# Side-chain swaps in a minibinder against a MarR family regulator

The target was a MarR family DNA-binding transcriptional regulator from Actinomycetota.

Target sequence: MMSEKLTTVSAELPQPDANLGYLFRLANQRFRALLDEALEDLEMSAQEYGILSVFETRPELSTSELARISQVTRQTMHTSILGLEAAGLLERRARNPRVVLVRPTERGRRCLELATSRVRTAERAALVGLSHEDEQTVRAWLANVAAIAPSRDDATRRRQDAP

Starting binder sequence: SSRELTEEEKDTIEIRMARKLAKHLAPLYDMTPEQRAEVVQFYLENGYEYVNFGFDDPAEEEYARSSYERVLEEVLDKIFEAIARREQ

Predicted complex (target, then binder):
């Protein structure tokens, strides 16, 4: 009976040679926390910022279009829109009986500006220690990874049909 | 002595209050009209202290208190508009 090797809790700090999946998950978790912290004085989460930021390039959208672009479920979008409307950040416009669009209010646009400034500051803090050249390499690589077309098995995890 | 707040600071205070009130008042969507009336009265009378917006700067606290009822009414108006849409 050979004694098992010591199973030691590793240091909290990730090692650069750890597998990429682990590094991505941990980095994403920490980055989302950084953004949530930066947005705290607006009572806004990184997810809600992601929803509101869609309007930087799109003046009006249906709730279905917004959910698709923001990569959130219809239920999450419904709840978020109700909360953002209640806070006076978004409003509905019914152009006809079948089409209801959502757009930012004047307060919503000012809130988006304030939130974007906080996010930029948090991003600069996260980039401390990188040269400009290294930052551009990281950005290019992240953009490339984000552009990889999904395979048949990972098309959507939301369906839960993938074996 | 209170300092003058910038417009950005005022916007931040109002947005924070509106967001926090919207979260606290979300249960109104699932209440009866009688329950809603009770909740509205509670927030009119006690809501500033109950929610505890957490402003440390005296100038921010003064502005927040003077703005509270207006921001609360704006949030309530939006919530009741949404309720009316669901129940027609």

All structures and effects on binding were inferred from computational predictions, not measured.

## Ile15→Phe/Ala82→Val

In the starting binder, Ile15 on helix 1 packed against target Leu42, Arg107 and Cys111, and Ala82 on helix 3 grazed target Leu82. The swaps to Phe and Val amounted to a large predicted loss for binding, and the starting design was kept.

Phe15 reached target Met44 and Leu89 and retained Leu42 and Cys111, but left Arg107. Val82 packed against target Leu82. The ring may have fitted poorly in a site suited to a branched aliphatic chain, although neither swap was tested alone.

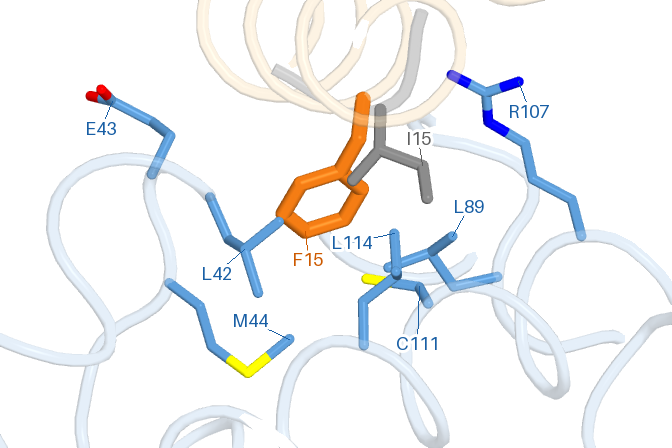
Ile15→Phe near target Leu42, Met44, Leu89, Arg107 and Cys111, with the old side chain gray, the new one orange and target residues blue. In every panel, a dashed line is a polar contact in that particular model; the text goes by what most predictions agree on, which may be fewer bonds.

## Arg16→Glu/Arg19→Leu

On binder helix 1, Arg16 rested against target Asp41. Arg19 lay against target Glu43 and Ala87, hydrogen-bonded to the Glu43 backbone and formed a salt bridge with Glu48. With Glu and Leu in their places, the modelled interface was plausibly as stable as before, and neither swap was retained.

Leu19 gained hydrophobic contacts with target Met44 and Leu89, while binder Lys23 moved its salt bridge from target Glu43 to Glu48. Glu16, however, sat beside the like-charged target Glu43, and binder Ile15 lost target Leu42. Better burial at position 19 may have been offset by repulsion at 16.

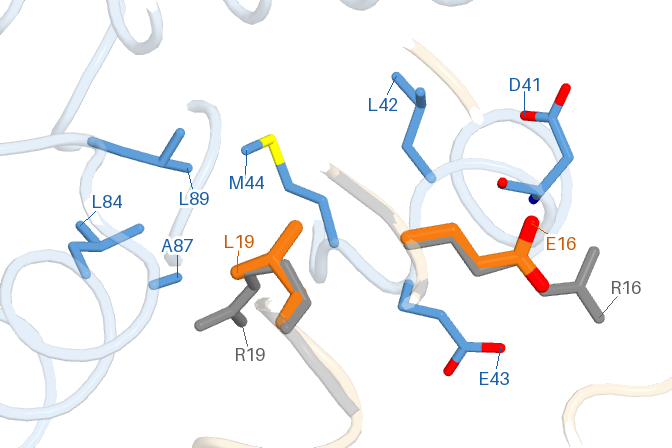
Arg16→Glu/Arg19→Leu with target Asp41, Glu43, Met44, Ala87 and Leu89.

## Ala22→Ser/Val75→Phe

Binder Ala22 on helix 1 sat against target Ala86 and Ala87, and Val75 on helix 3 also met Ala86. Under the swaps to Ser and Phe, the predicted interface became much weaker, and the variant was dropped.

It could not be placed reliably on the target. Alanines allow helices to approach closely, so a polar hydroxyl or a bulky ring could each have disturbed the fit.

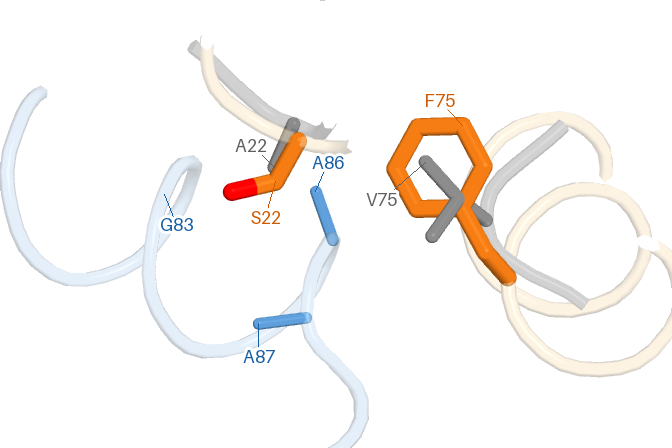
Ala22→Ser/Val75→Phe near target Gly83, Ala86 and Ala87.

## Ala18→Ile/Ala22→Met

Binder Ala18 packed against target Ala87, one helical turn from Ala22 and its contacts with target Ala86 and Ala87. Both were exchanged for larger hydrophobic residues. Relative to the best design so far, predicted affinity was sharply lowered, and the alanines were kept.

No dependable binding pose emerged. The added volume probably held helix 1 away from a surface that its methyl groups had already reached.

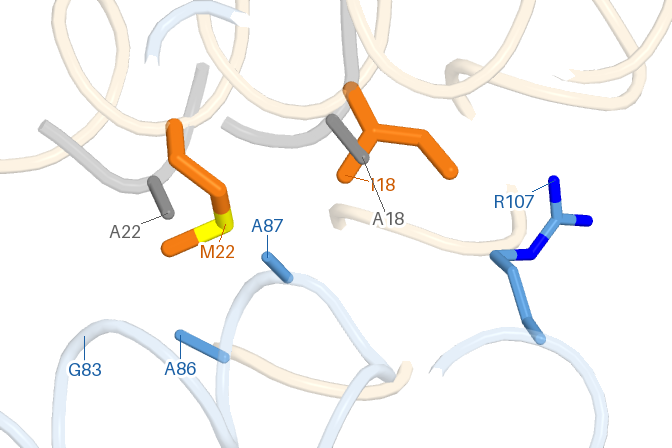
Ala18→Ile/Ala22→Met near target Gly83, Ala86, Ala87 and Arg107.

## Glu74→Phe/Val75→Phe

On binder helix 3, Glu74 formed a salt bridge with target Arg107, and Val75 touched target Ala86. Replacing both with Phe was a major setback for predicted binding and was not carried forward.

The position of the binder became uncertain. Removal of the acidic partner of Arg107, crowding near Ala86, or both could have been responsible.

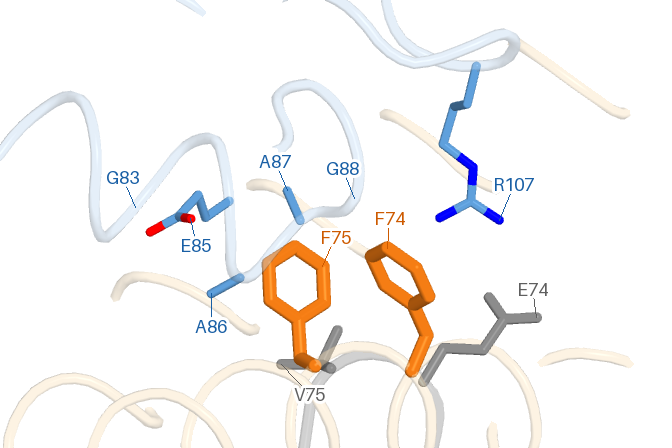
Glu74→Phe/Val75→Phe laid onto the earlier design's pose, with target Ala86, Ala87 and Arg107.

## Val71→Ile/Ala82→Glu

On binder helix 3, Val71 had no persistent target contact, and Ala82 only brushed target Leu82. After the swaps to Ile and Glu, the modelled interface was plausibly more stable, and this variant became the best design so far.

Glu82 packed against target Leu82 and formed a salt bridge with Arg92 on a target strand, despite the nearby negative charge of target Glu85. Ile71 just reached target Arg107. Binder Arg16 and Tyr29 lost their contacts with target Asp41 and Leu82, respectively. The new charge pair offered the likeliest explanation, but a contribution from Ile71 could not be excluded.

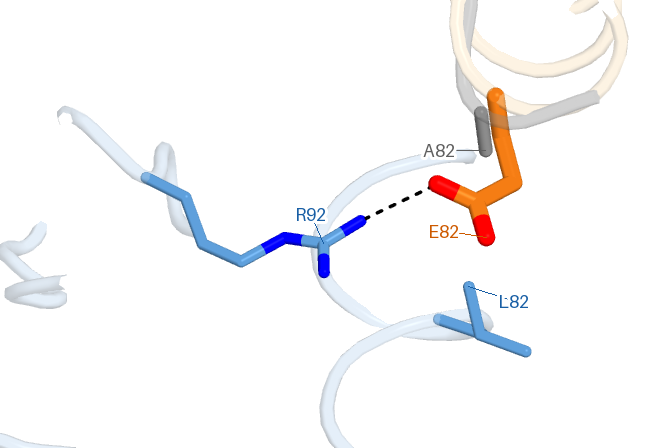
Ala82→Glu with target Leu82 and Arg92.

## Glu81→Arg

Binder Glu81 on helix 3 made no sustained contact with the target. Under this charge reversal, the predicted interface became stronger, and Arg81 was added to the best design so far.

Arg81 made no sustained contact either. Elsewhere, binder Thr12 packed against target Leu42, binder Arg16 engaged target Glu40 and Asp41, and binder Val75 loosened from target Ala86. Local contacts did not explain the gain, which may have been an indirect effect of charge or helix positioning.

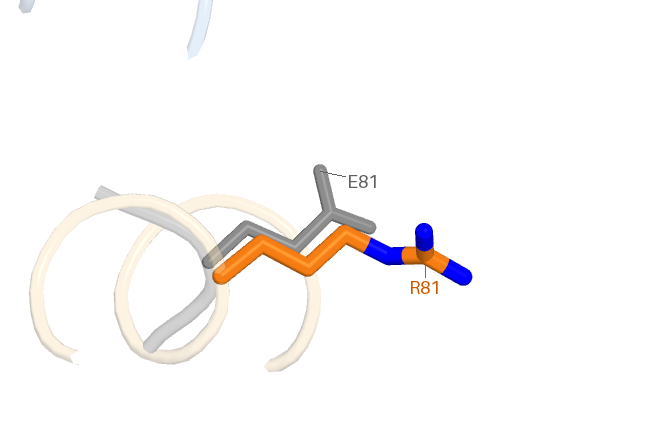
Glu81→Arg, with no target residue close enough to be drawn.

## Arg19→Trp/Lys78→Arg

Binder Arg19 still bridged to target Glu48 and contacted Glu43 and Ala87, while Lys78 on helix 3 lay along target Glu85 and Ala86. With Trp and Arg at these positions, predicted affinity fell far below that of the best design so far, which was retained.

Trp19 kept the backbone hydrogen bond to target Glu43 and spread across Glu48, Gly83, Leu84 and Ala87. Arg78 hydrogen-bonded to the target Ala86 backbone but approached the like-charged Arg107. Binder Thr12 and Ile15 both lost target Leu42. The indole may have displaced helix 1, or Arg78 may have introduced repulsion.

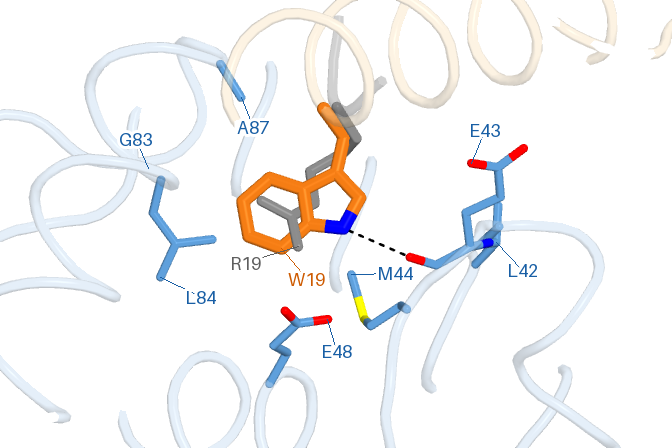
Arg19→Trp with target Glu43, Glu48, Gly83, Leu84 and Ala87.

## Lys20→Tyr/Ala22→Gly

On binder helix 1, Lys20 packed against target Glu43, and Ala22 against target Ala86 and Ala87. The swaps to Tyr and Gly counted as a loss for predicted binding and were discarded.

Tyr20 still met Glu43, but Gly22 made only glancing contact with Ala86. Binder Arg16 also lost salt bridges to target Glu40 and Glu43. Glycine removes a packing methyl group and favors helices less than alanine, while Tyr removed a positive charge beside an acidic patch. Either could have contributed.

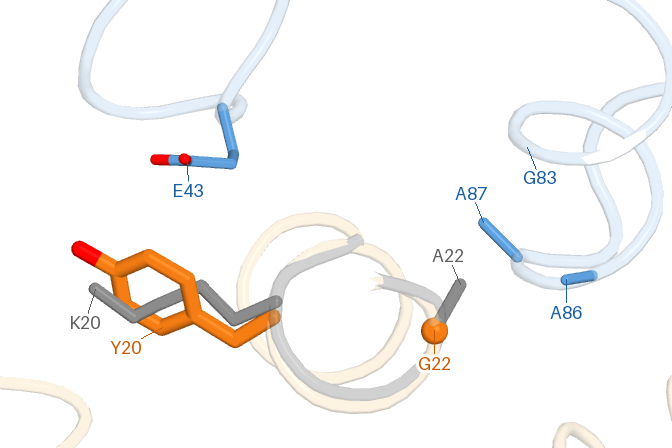
Lys20→Tyr/Ala22→Gly with target Glu43, Ala86 and Ala87.

## Val75→Leu

In the best design so far, binder Val75 on helix 3 only skimmed target Ala86. With Leu there, the modelled interface was plausibly far less stable, so Val was kept.

No reliable pose was obtained. This swap isolated position 75 and agreed with both Phe75 variants, suggesting little room for a longer side chain, whether against the target or between the binder's own helices.

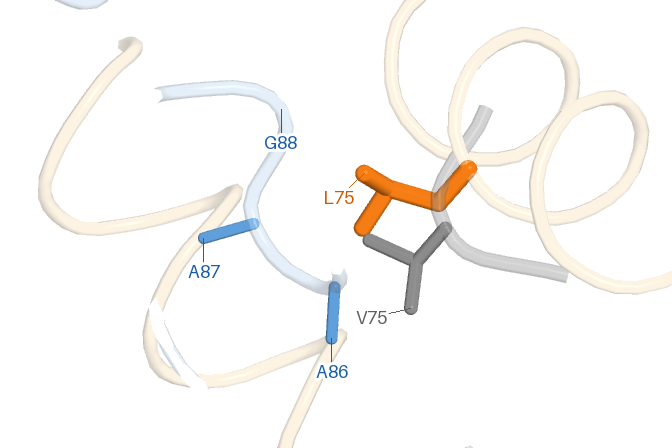
Val75→Leu near target Ala86, Ala87 and Gly88.

## Glu8→Asp/Arg19→Met

Near the start of binder helix 1, Glu8 rested against target Leu114. Arg19 contacted target Glu43, Glu48 and Ala87. Under the swaps to Asp and Met, the predicted interface became stronger, and both entered the best design so far.

Asp8 kept the Leu114 contact. Met19 gave up the arginine's polar bonds and packed against target Glu43, Met44, Leu84, Ala87 and Leu89. Binder Lys23 switched its salt bridge from target Glu43 to Glu48, and Val75 settled back against target Ala86. A flexible nonpolar chain probably suited this hydrophobic patch, consistent with the tolerance of Leu and the poor showing of the bulkier Trp, although the effect of Asp8 was not separated.

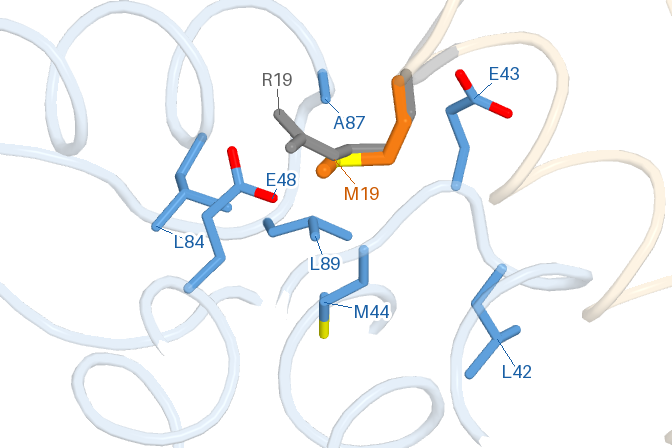
Arg19→Met with target Glu43, Met44, Glu48, Leu84, Ala87 and Leu89.

## Ile15→Trp/Ala22→Leu

On binder helix 1, Ile15 lay against target Leu42, Arg107 and Cys111, and Ala22 against target Ala86 and Ala87. With Trp and Leu substituted, predicted affinity was greatly lowered, and the best design so far was unchanged.

The prediction did not settle on a convincing pose. Both swaps added bulk at closely packed positions, making steric crowding a reasonable inference.

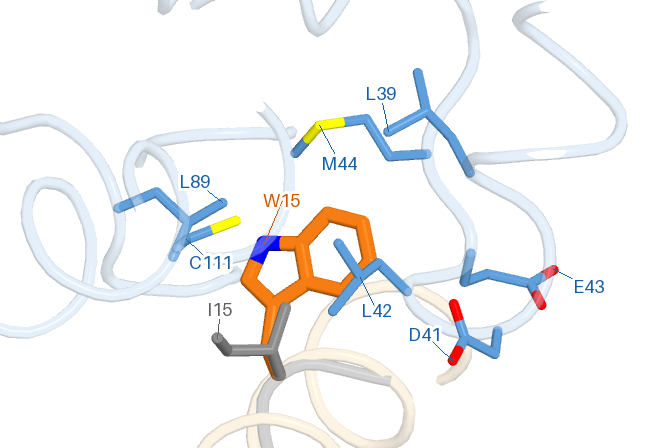
Ile15→Trp laid onto the earlier design's pose, with target Leu42, Met44, Leu89 and Cys111.

## Glu82→Asp

Binder Glu82 on helix 3 packed against target Leu82 and paired with target Arg92, close to Glu85. Shortening it to Asp made no appreciable difference to predicted binding, and Glu was kept.

Asp82 preserved the salt bridge but no longer packed against target Leu82, and binder Lys78 lost contact with target Glu85. The negative charge therefore appeared to matter more than chain length.

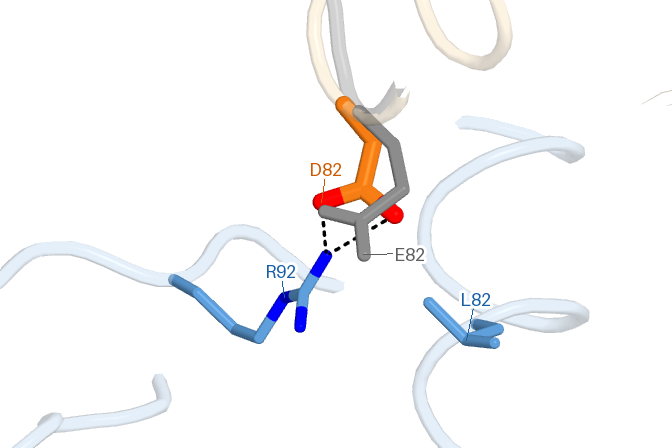
Glu82→Asp with target Leu82 and Arg92.

## Ala26→Arg/Glu69→Arg

Neither Ala26 on binder helix 1 nor Glu69 on helix 3 contacted the target consistently. With Arg at both, the modelled interface was plausibly about as stable as before, and the swaps were not adopted.

Arg26 grazed target Thr79, and Arg69 found no lasting partner. Both positions were probably too peripheral for the added charge to matter.

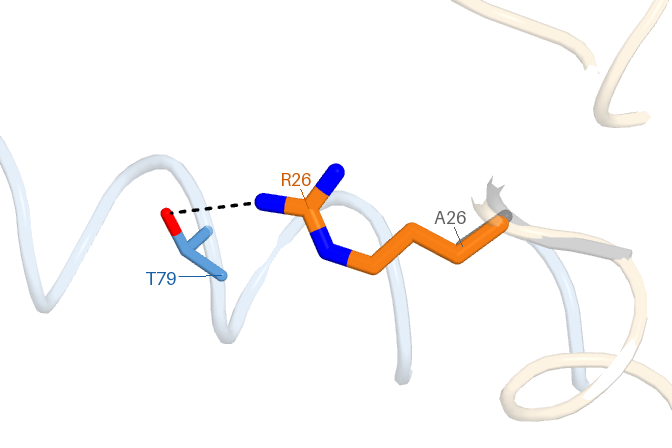
Ala26→Arg near target Thr79.

## Arg16→Ile/Ile79→Leu

Binder Arg16 on helix 1 hydrogen-bonded to the target Glu40 backbone, packed against Asp41 and Leu42, and formed a salt bridge with Glu43. Ile79 on helix 3 touched target Ala86. Under the swaps to Ile and Leu, the predicted interface became weaker, and the variant was set aside.

Both new residues kept the packing contacts, but Ile16 could not make the polar bonds. Binder Thr12 lost target Asp41 and Leu42, and Ile15 lost Leu42. Weaker anchoring of helix 1 may have contributed, although the Glu16 variant had lacked a positive charge here without a net penalty, and Leu79 was not tested alone.

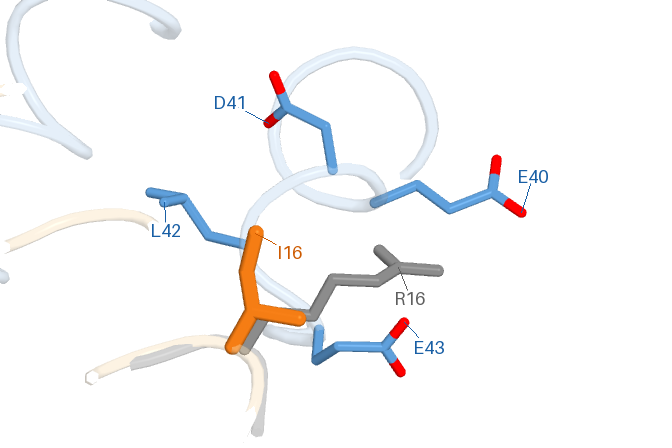
Arg16→Ile with target Glu40, Asp41, Leu42 and Glu43.

## Final design

The best design overall carried Glu8→Asp/Arg19→Met/Val71→Ile/Glu81→Arg/Ala82→Glu. Its interface was modelled with confidence, and its predicted binding was far better than that of the starting design.

Final binder sequence: SSRELTEDEKDTIEIRMAMKLAKHLAPLYDMTPEQRAEVVQFYLENGYEYVNFGFDDPAEEEYARSSYERILEEVLDKIFREIARREQ

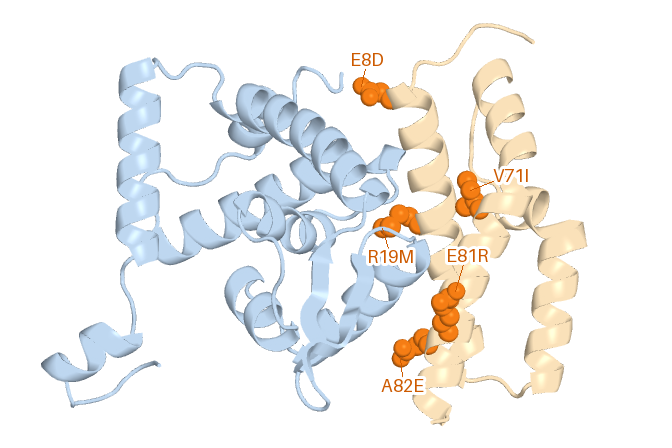
The final complex, with the target pale blue, the binder pale orange and side chains that differ from the start as orange spheres.

## What the predictions favored

The predictions favored a close-fitting nonpolar center on binder helices 1 and 3. Ile15 met target Leu42 and Cys111, and flexible Met19 covered target Met44, Leu84, Ala87 and Leu89. Binder Ala18, Ala22, Val75 and Ile79 enclosed target Ala86 and Ala87, with small side chains preferred at the first three positions.

Complementary charges surrounded this center. Binder Arg16 and Lys23 paired with target Glu43 and Glu48, binder Asp11 with target Arg110, and binder Glu14 and Glu74 with target Arg107, though none of these was tested individually. At binder position 82, either Glu or Asp served to engage target Arg92. Arg81 was favored without a direct contact.

The clearest change to avoid was lengthening binder Val75. Paired swaps also argued against aromatic rings at binder positions 15 and 19, added bulk at 18, and any of the tested replacements for Ala22.